Nanobody variants against a Dyadobacter acyl carrier protein phosphodiesterase

A glutamate on a helix of the Dyadobacter acyl carrier protein phosphodiesterase marked this site, lying where the nanobody's CDR1 and CDR2 loops met the target. Every structure here was predicted and every binding outcome inferred from those predictions; nothing was measured.

Target sequence: MNFLAHLLLSGDNERVILGNYAGDFIKGRLTVERTVNWDQDYLLGLRLHRYIDSFTDAHPAVREAKKMVSRLFGKLSGIIIDIYFDYFLAKHFFEISGQDLTFYAQQMYGVIERNENFLPAEMKPMLRSMIRQDWLAGYATFEGIDLTFQRMSGRASYLEPIRYAGLELRENELFYEKCFLQFYPQLSLAADNFIRTGHS

Starting nanobody: QVQLVESGGGMVQPGGSLRLSCAASGFSISSFFMSWVRRAPGKGPEWVSYISGLLGYTIYADSVKGRFTISRDNAKNTLYLQMNSLKPEDTALYYCARVLLVNGSDNDYWGQGTQVTVSS

Predicted starting complex, target first:
């Protein structure tokens, strides 16, 4: 899953939200020695991020979606499916969350800005771009998804082909939407159970 | 005011069938995820099935796949659960729910439930 799903699945605790938001940028094992003095809710958010990614990668509906994408994009299928699934989350956002996507996006930008001191320095320019360009609300449209793929494709030469991945989404939208709708309710339950049990 | 009223429970022998109904009022069932959840004696709640709002995609727990069918009638604003090949382990109080798929939400709405008892 990408940024929108990680934010939504974190609940209302701002530090859990921040840990989940930052998760891809915090590398290495989260050992007791490394994390003994860290904010415990932030650490829970980091662990939740990794749990969501692990649950997603293991899910049969996600594997089926990746199999379809990999015919065109090979090893890049995971990155692509994460973005496709945030598109469907954004498209169904009111049905899923009971909230307006545009309002939710502005609330999350506020949460992240208030807690910016928890972010790695490399994320701060990205956060400013995310807010200025409204990435979270942008996921709801094919135009916004195309822009997301264009931004990511510029990060490294091996990512260049993903700039075209929005075409595959448009051609096979119903297939990927079925995969998302088979998957997401189980992810939501698993993430809620993870937080309630305090897994570390 | 949101209300959900379940009906159609009862006693049935193993291998039998029942059809549960859930009459919804105060909202459109086509605008939300709707779910059947069950609670067996001495156990916590177990989700049984979901149906997505607009598109009507259905999802089942592994324990009921191939035996249970969730459906709806949008004109009657009514959710259904067709239960076939019932087993003693299906004995539970069955709830209709309007659910949000977010963490920490108190916005789920539940009916009072209808009892299903499967015994010889």
């Amino acid at each position: 899953m990408n940024f929108l799903a990680h934010l939504l699945l974190s609940g209302d605790n701002e530090r859990v939200i921040l840990g989940n938001y930052a998760g891809d940028f915090i590398k290495g094992r989260l050992t007791v020695e490394r994390t003994v003095n860290w904010d415990q809710d932030y650490l829970l958010g980091l662990r939740l991020h990794r749990y969501i990614d692990s649950f997603t990668d293991a899910h049969p509906a996600v594997r089926e979606a990746k199999k379809m994408v990999s015919r065109l994009f090979g090893k890049l299928s995971g990155i692509i499916i994460d973005i496709y699934f945030d598109y469907f989350l954004a498209k169904h956002f009111f049905e899923i969350s009971g909230q307006d996507l545009t309002f939710y996006a502005q609330q999350m930008y506020g949460v992240i800005e208030r807690n910016e001191n928890f972010l790695p320095a490399e994320m701060k320019p990205m956060l400013r771009s995310m807010i200025r360009q409204d990435w979270l609300a942008g996921y709801a449209t094919f135009e916004g998804i195309d822009l997301t793929f264009q931004r990511m494709s510029g990060r490294a030469s091996y990512l260049e082909p993903i700039r075209y991945a929005g075409l595959e989404l448009r051609e096979n939208e119903l297939f990927y939407e079925k995969c998302f709708l088979q998957f997401y309710p189980q992810l939501s339950l698993a993430a809620d159970n993870f937080i309630r049990t305090g897994h570390s | 005011q949101v209300q959900l009223v379940e009906s159609g429970g009862g006693m049935v022998q193993p291998g039998g069938s029942l059809r549960l109904s859930c009459a919804a009022s105060g909202f459109s069932i086509s605008s939300f995820f709707m779910s059947w959840v069950r609670r067996a004696p001495g156990k916590g709640p177990e989700w049984v099935s979901y149906i997505s709002g607009l598109l009507g995609y259905t999802i089942y727990a592994d324990s009921v796949k191939g035996r249970f069918t969730i459906s709806r009638d949008n004109a009657k604003n009514t959710l259904y659960l067709q239960m076939n090949s019932l087993k003693p382990e299906d004995t539970a109080l069955y709830y209709c729910a309007r659910v949000l798929l977010v963490n920490g939400s108190d916005n789920d709405y539940w009916g009072q439930g209808t009892q299903v008892t499967v015994s010889s």

Numbering runs sequentially along each chain, not by an antibody scheme. The glutamate, target E95, touched binder F33 and hydrogen-bonded to the backbone of binder G53. CDR2 also lay along the target helix from E177 to P185, while CDR3 reached target L8, L9, I96 and D192. The starting design served as the current lead until a variant outranked it.

Y50V shortened a CDR2 tyrosine that rested on target P185. With it in place, predicted binding fell. The variant could not be placed reliably on the target, but valine was probably too short to cover the proline ring as an aromatic side chain can.

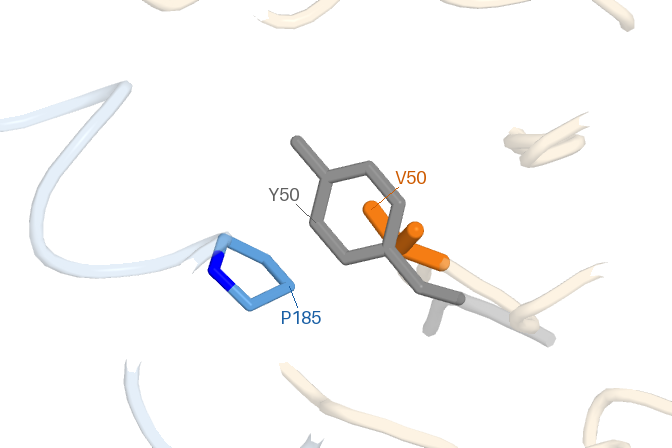
Y50V beside target P185, with the old side chain gray, the new one orange and the target blue. Here and below, any dashes link polar atoms that lie close in one sampled model; the text goes by what most predictions agree on, which may be fewer bonds.

L55N+Y57R changed two CDR2 residues: the leucine had touched target H92 and E177, and the tyrosine target K178 and L181. Computed against the current lead, the outcome was negative for binding. No dependable pose emerged. Polar side chains may have covered this patch less well, though neither edit could be blamed alone.

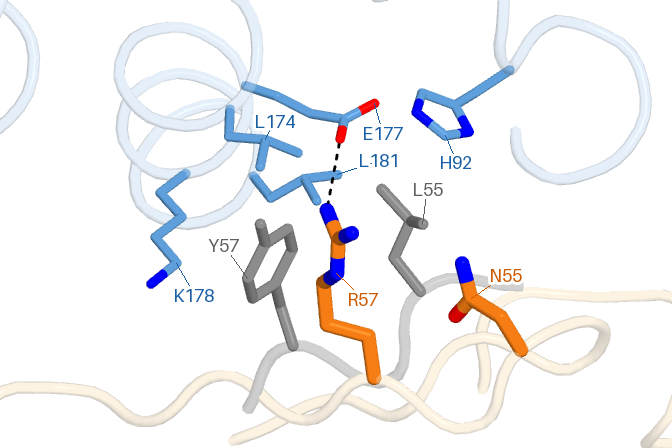
L55N+Y57R with target H92, E177, K178 and L181.

G53Y+Y57R paired the same arginine with a tyrosine in place of the glycine bonded to target E95. Set against the current lead, its predicted binding was inferior. Its position on the target was uncertain. A ring at 53 might have crowded the loop, or the arginine shared with the previous variant might have been responsible.

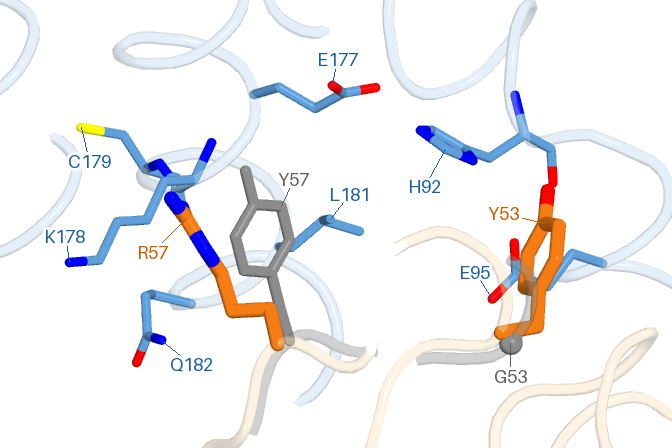
G53Y+Y57R laid onto the earlier design's pose, near target H92, E95, K178 and L181.

L54N+N103M replaced a CDR2 leucine that grazed target E95 and a CDR3 asparagine that hydrogen-bonded to the backbone of target L9 and touched G11 and D192. With both edits in place, modelled binding dropped. The new contacts could not be trusted. Methionine may have lacked a polar group useful at 103, but its effect was not separated from that of L54N.

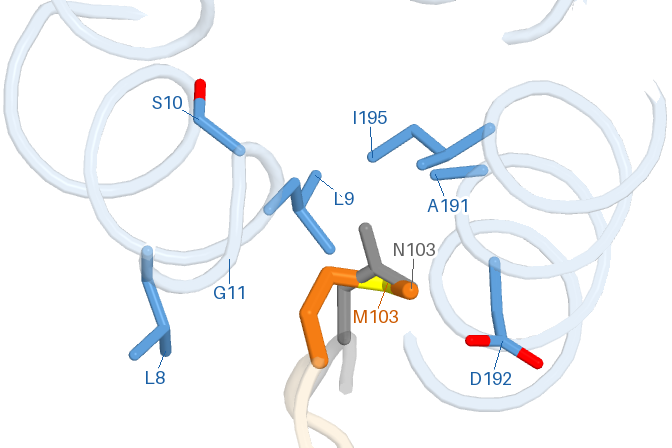
N103M among target L9, G11, D192 and I195.

N103S changed only that asparagine, beside target L9, G11 and D192. The computed comparison with the current lead came out negative for binding. No clear pose was found; serine kept a polar group but was plausibly too short to reach these neighbours.

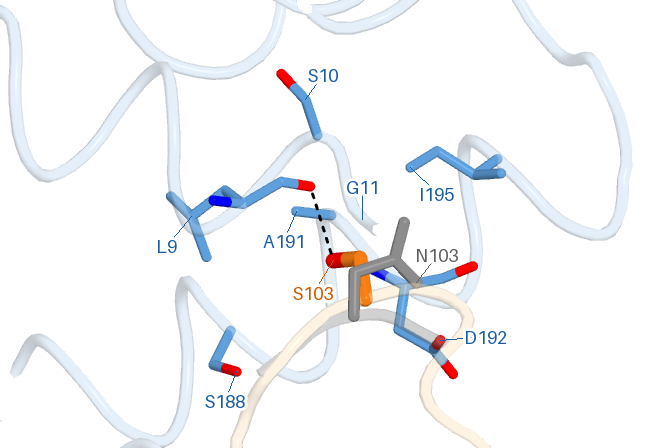
N103S with target L9, G11 and D192.

L55I+S105K altered the CDR2 leucine lying against target H92 and E177, along with a CDR3 serine that had no lasting target contact. Beside the current lead, its predicted binding was far superior, and both edits were carried forward. I55 kept the leucine's partners and added target L181, while K105 only brushed target D12. Binder L54 now settled against target K91 and H92 and made a backbone hydrogen bond to E95, although binder L101 lost one to target Y184. The branching of isoleucine close to the backbone may have seated CDR2 better, but neither edit was tested alone.

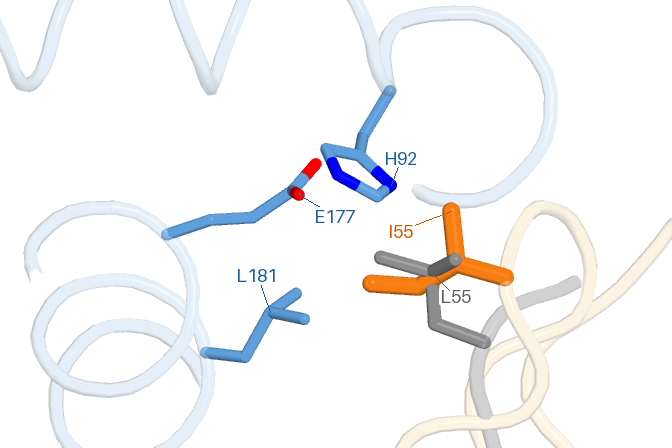
L55I with target H92, E177 and L181.

D108V removed the charge of a CDR3 aspartate that made no consistent contact with the target. With valine in place, predicted binding rose, and this variant became the current lead. The valine found no regular partner either, and binder L100 lost its contact with target G98, so the contacts did not explain the gain.

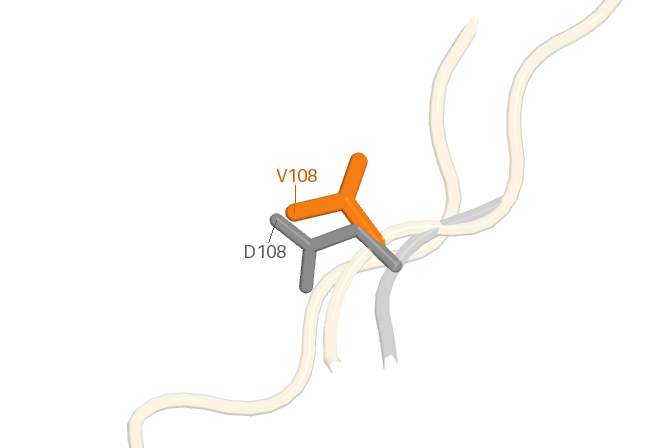
D108V, with no target residue close enough to be drawn.

L101I reshaped a CDR3 leucine that nestled against target I96, Y184 and P185, its backbone hydrogen-bonded to target S188 and to the backbone of I96. Computed against the current lead, the result was strongly negative for binding. The variant had no reliable pose. Since size and hydrophobicity hardly changed, the likely cause was shape: moving the branch toward the main chain could have disturbed both the packing and the backbone bonds.

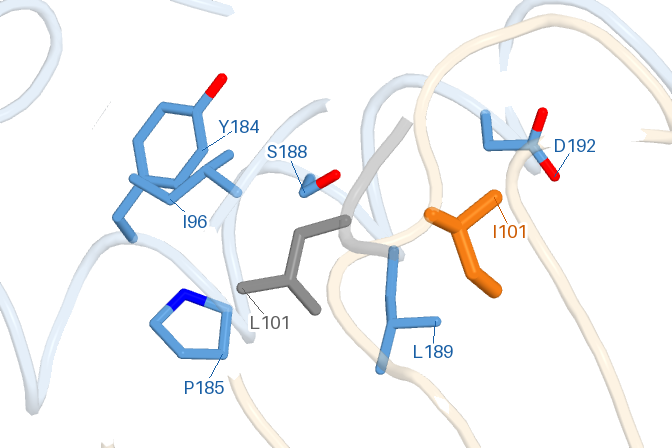
L101I among target I96, Y184, P185 and S188.

N103D put an acid in place of the amide that bonded to the backbone of target L9 and leaned on D192. Weighed against the current lead, its modelled binding was far inferior. The aspartate still lay against target D192, bringing two negative charges together. Repulsion was the probable cause, as the side chain's shape was nearly the same.

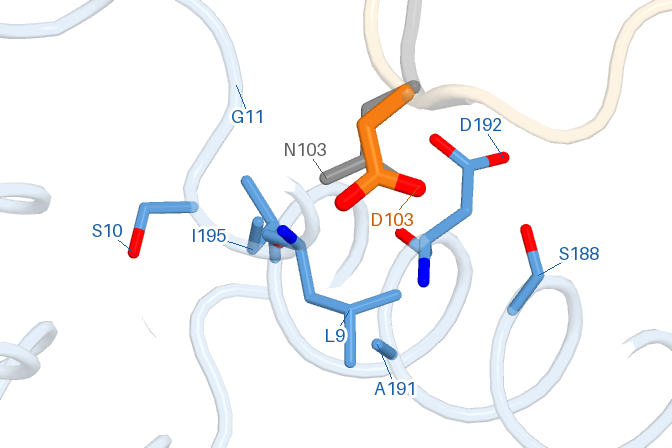
N103D near target L9, G11 and D192.

V102Y enlarged a CDR3 valine that touched target L8 and S97. With tyrosine there, predicted binding stayed about level, and the current lead kept its valine. The tyrosine retained both partners and added a backbone hydrogen bond to target S188. Binder L101 regained its bond to target Y184, while binder N103 picked up target I195 and lost its bond to L9. The position seemed to have spare room, with gains and losses roughly cancelling.

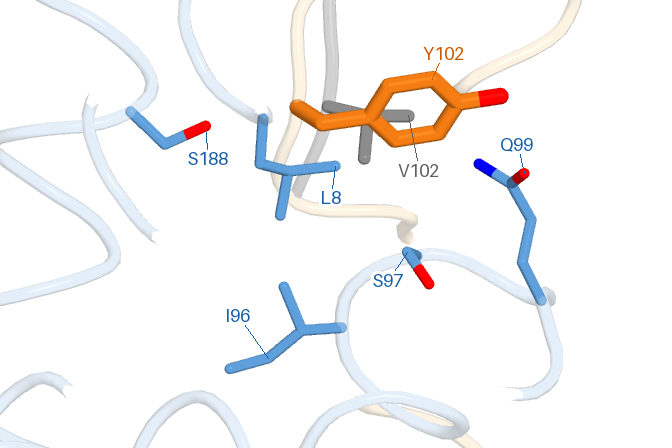
V102Y with target L8, S97 and S188.

L54S+I59H exchanged two hydrophobic CDR2 residues: the leucine lying on target K91 and H92, with its backbone bonded to E95, and an isoleucine touching target Q182. The computed outcome against the current lead was essentially flat for binding, and neither edit was kept. S54 preserved the backbone bond and added side-chain hydrogen bonds to target H92 and E95, while H59 still touched target Q182. Binder Y50 gained contacts with target L181 and P185, but binder Y57 and N103 lost hydrogen bonds to target Q182 and L9, respectively. The new polar contacts may simply have repaid what was given up.

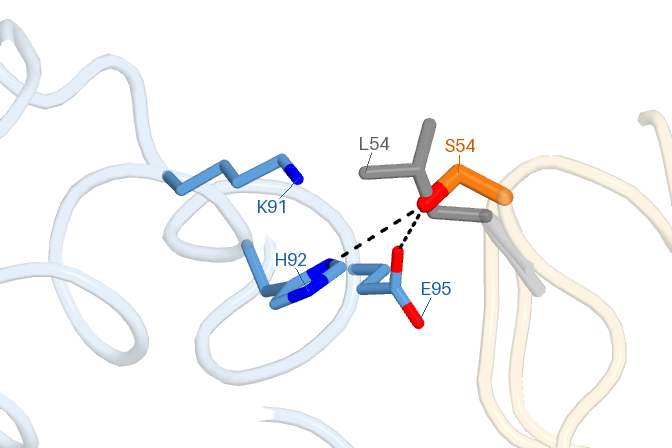
L54S beside target K91, H92 and E95.

F33K placed a lysine where a CDR1 phenylalanine had rested against target E95. Set against the current lead, its predicted binding proved far inferior. No trustworthy pose was obtained. Although lysine can pair with glutamate, the result suggested that the ring's flat, nonpolar surface mattered more here than an opposite charge.

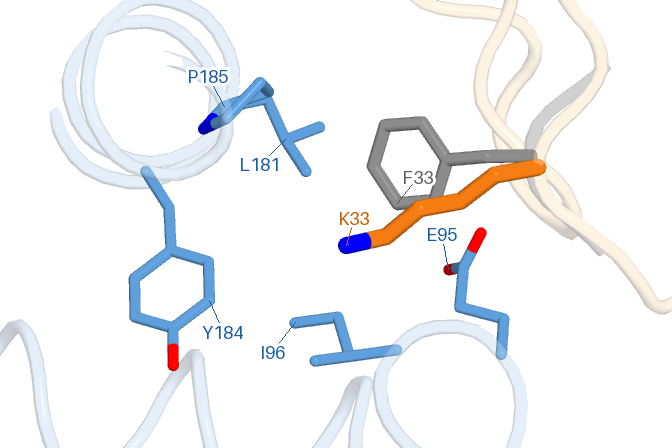
F33K laid onto the earlier design's pose, with target E95, I96, L181 and Y184.

N103H brought a ring to the CDR3 position where asparagine bonded to the backbone of target L9 and touched D192. With histidine in place, modelled binding rose, and the edit joined the current lead. H103 gave up the L9 bond but hydrogen-bonded to target D192 and lay against G11, I195 and R196. The backbone of binder G104 gained a bond to target R196, and binder Y50 met target P185, while binder Y57 lost its bond to target Q182. Histidine probably suited the spot by offering the acid a hydrogen-bond donor while covering more of the helix.

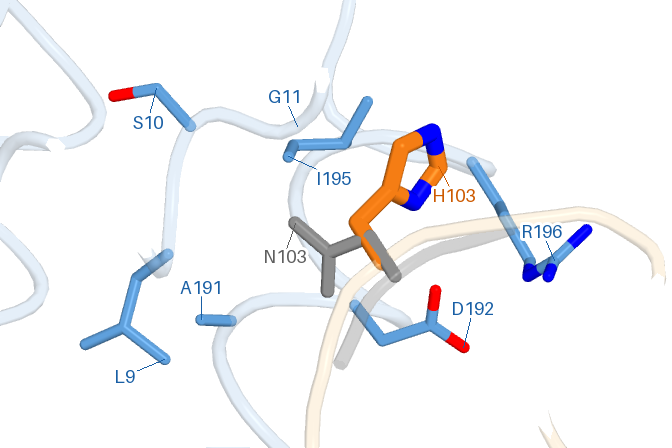
N103H among target G11, D192, I195 and R196.

Y57F removed the hydroxyl from the CDR2 tyrosine lying along target K178, L181 and Q182. Computed against the current lead, binding came out roughly unchanged, and tyrosine stayed. Phenylalanine touched the same residues, which suggested that the ring did the work and the hydroxyl added little.

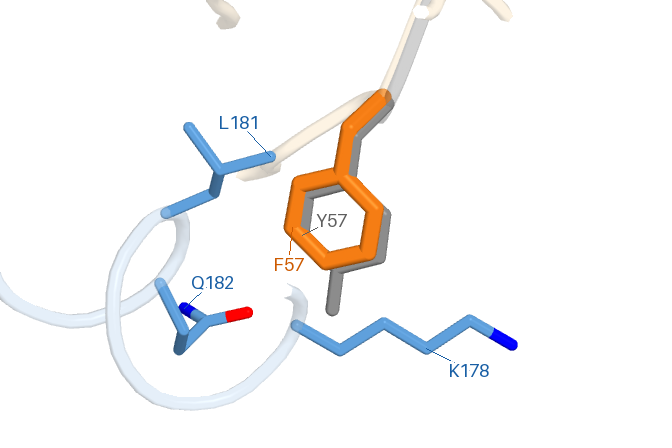
Y57F with target K178, L181 and Q182.

L54N+L101R replaced two leucines, the first in contact with target K91, H92 and E95, the second with target I96, Y184 and P185. Compared with the current lead, its predicted binding was far inferior. The variant could not be positioned with confidence. A long, charged arginine at the largely nonpolar seat of L101 was a plausible cause, given the result for L101I, but L54N could have contributed.

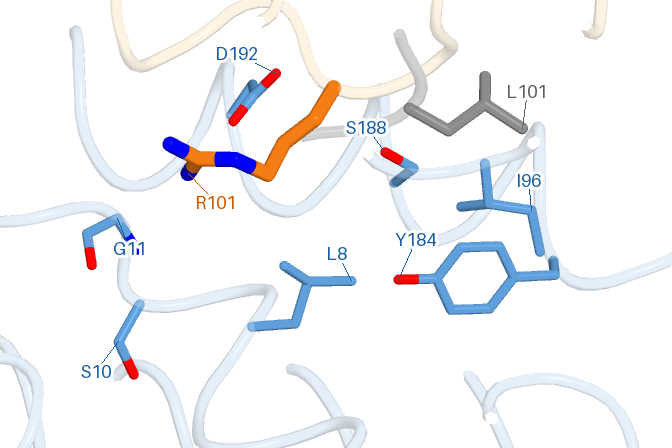
L101R near target I96, Y184, S188 and D192.

The best design overall was the N103H variant, which carried L55I+S105K+D108V+N103H. It ranked far above the start in predicted binding, and its interface was modelled with confidence.

Final nanobody: QVQLVESGGGMVQPGGSLRLSCAASGFSISSFFMSWVRRAPGKGPEWVSYISGLIGYTIYADSVKGRFTISRDNAKNTLYLQMNSLKPEDTALYYCARVLLVHGKDNVYWGQGTQVTVSS

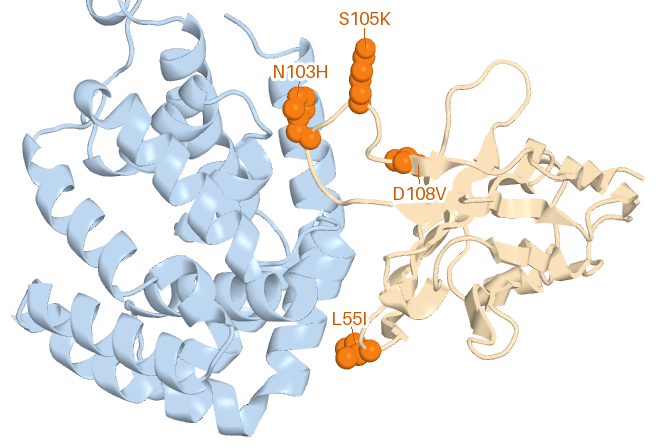
The whole final complex, with the target pale blue, the binder pale orange and the side chains that differ from the start as orange spheres.

In CDR3, the predictions favored leucine at binder 101, packed against target I96, Y184 and P185 and paired with the backbone of I96; even isoleucine was a poor substitute. At 103 they favored histidine, which could hydrogen-bond to target D192 and reach I195 and R196. Asparagine came next, serine did worse, and aspartate much worse. Position 102 accepted valine or tyrosine, and valine was preferred to aspartate at 108 for no evident structural reason.

In CDR1 and CDR2, the predictions favored aromatic rings at binder 33 against target E95 and I96, at 50 over target P185, and at 57 along target K178 to Q182, where tyrosine and phenylalanine served alike. They also favored isoleucine at 55 against target L181, tested only together with lysine at 105. The backbone at binder 53 and 54 held target E95, and polar side chains at 54 and 59 were tolerated as the serine and histidine pair. The changes they argued against most clearly were an acid beside target D192, lysine at binder 33, a short side chain at 50 and a different shape at 101. Arginine at 57 or 101, tyrosine at 53, asparagine at 54 or 55 and methionine at 103 were also suspect, but appeared only in paired edits.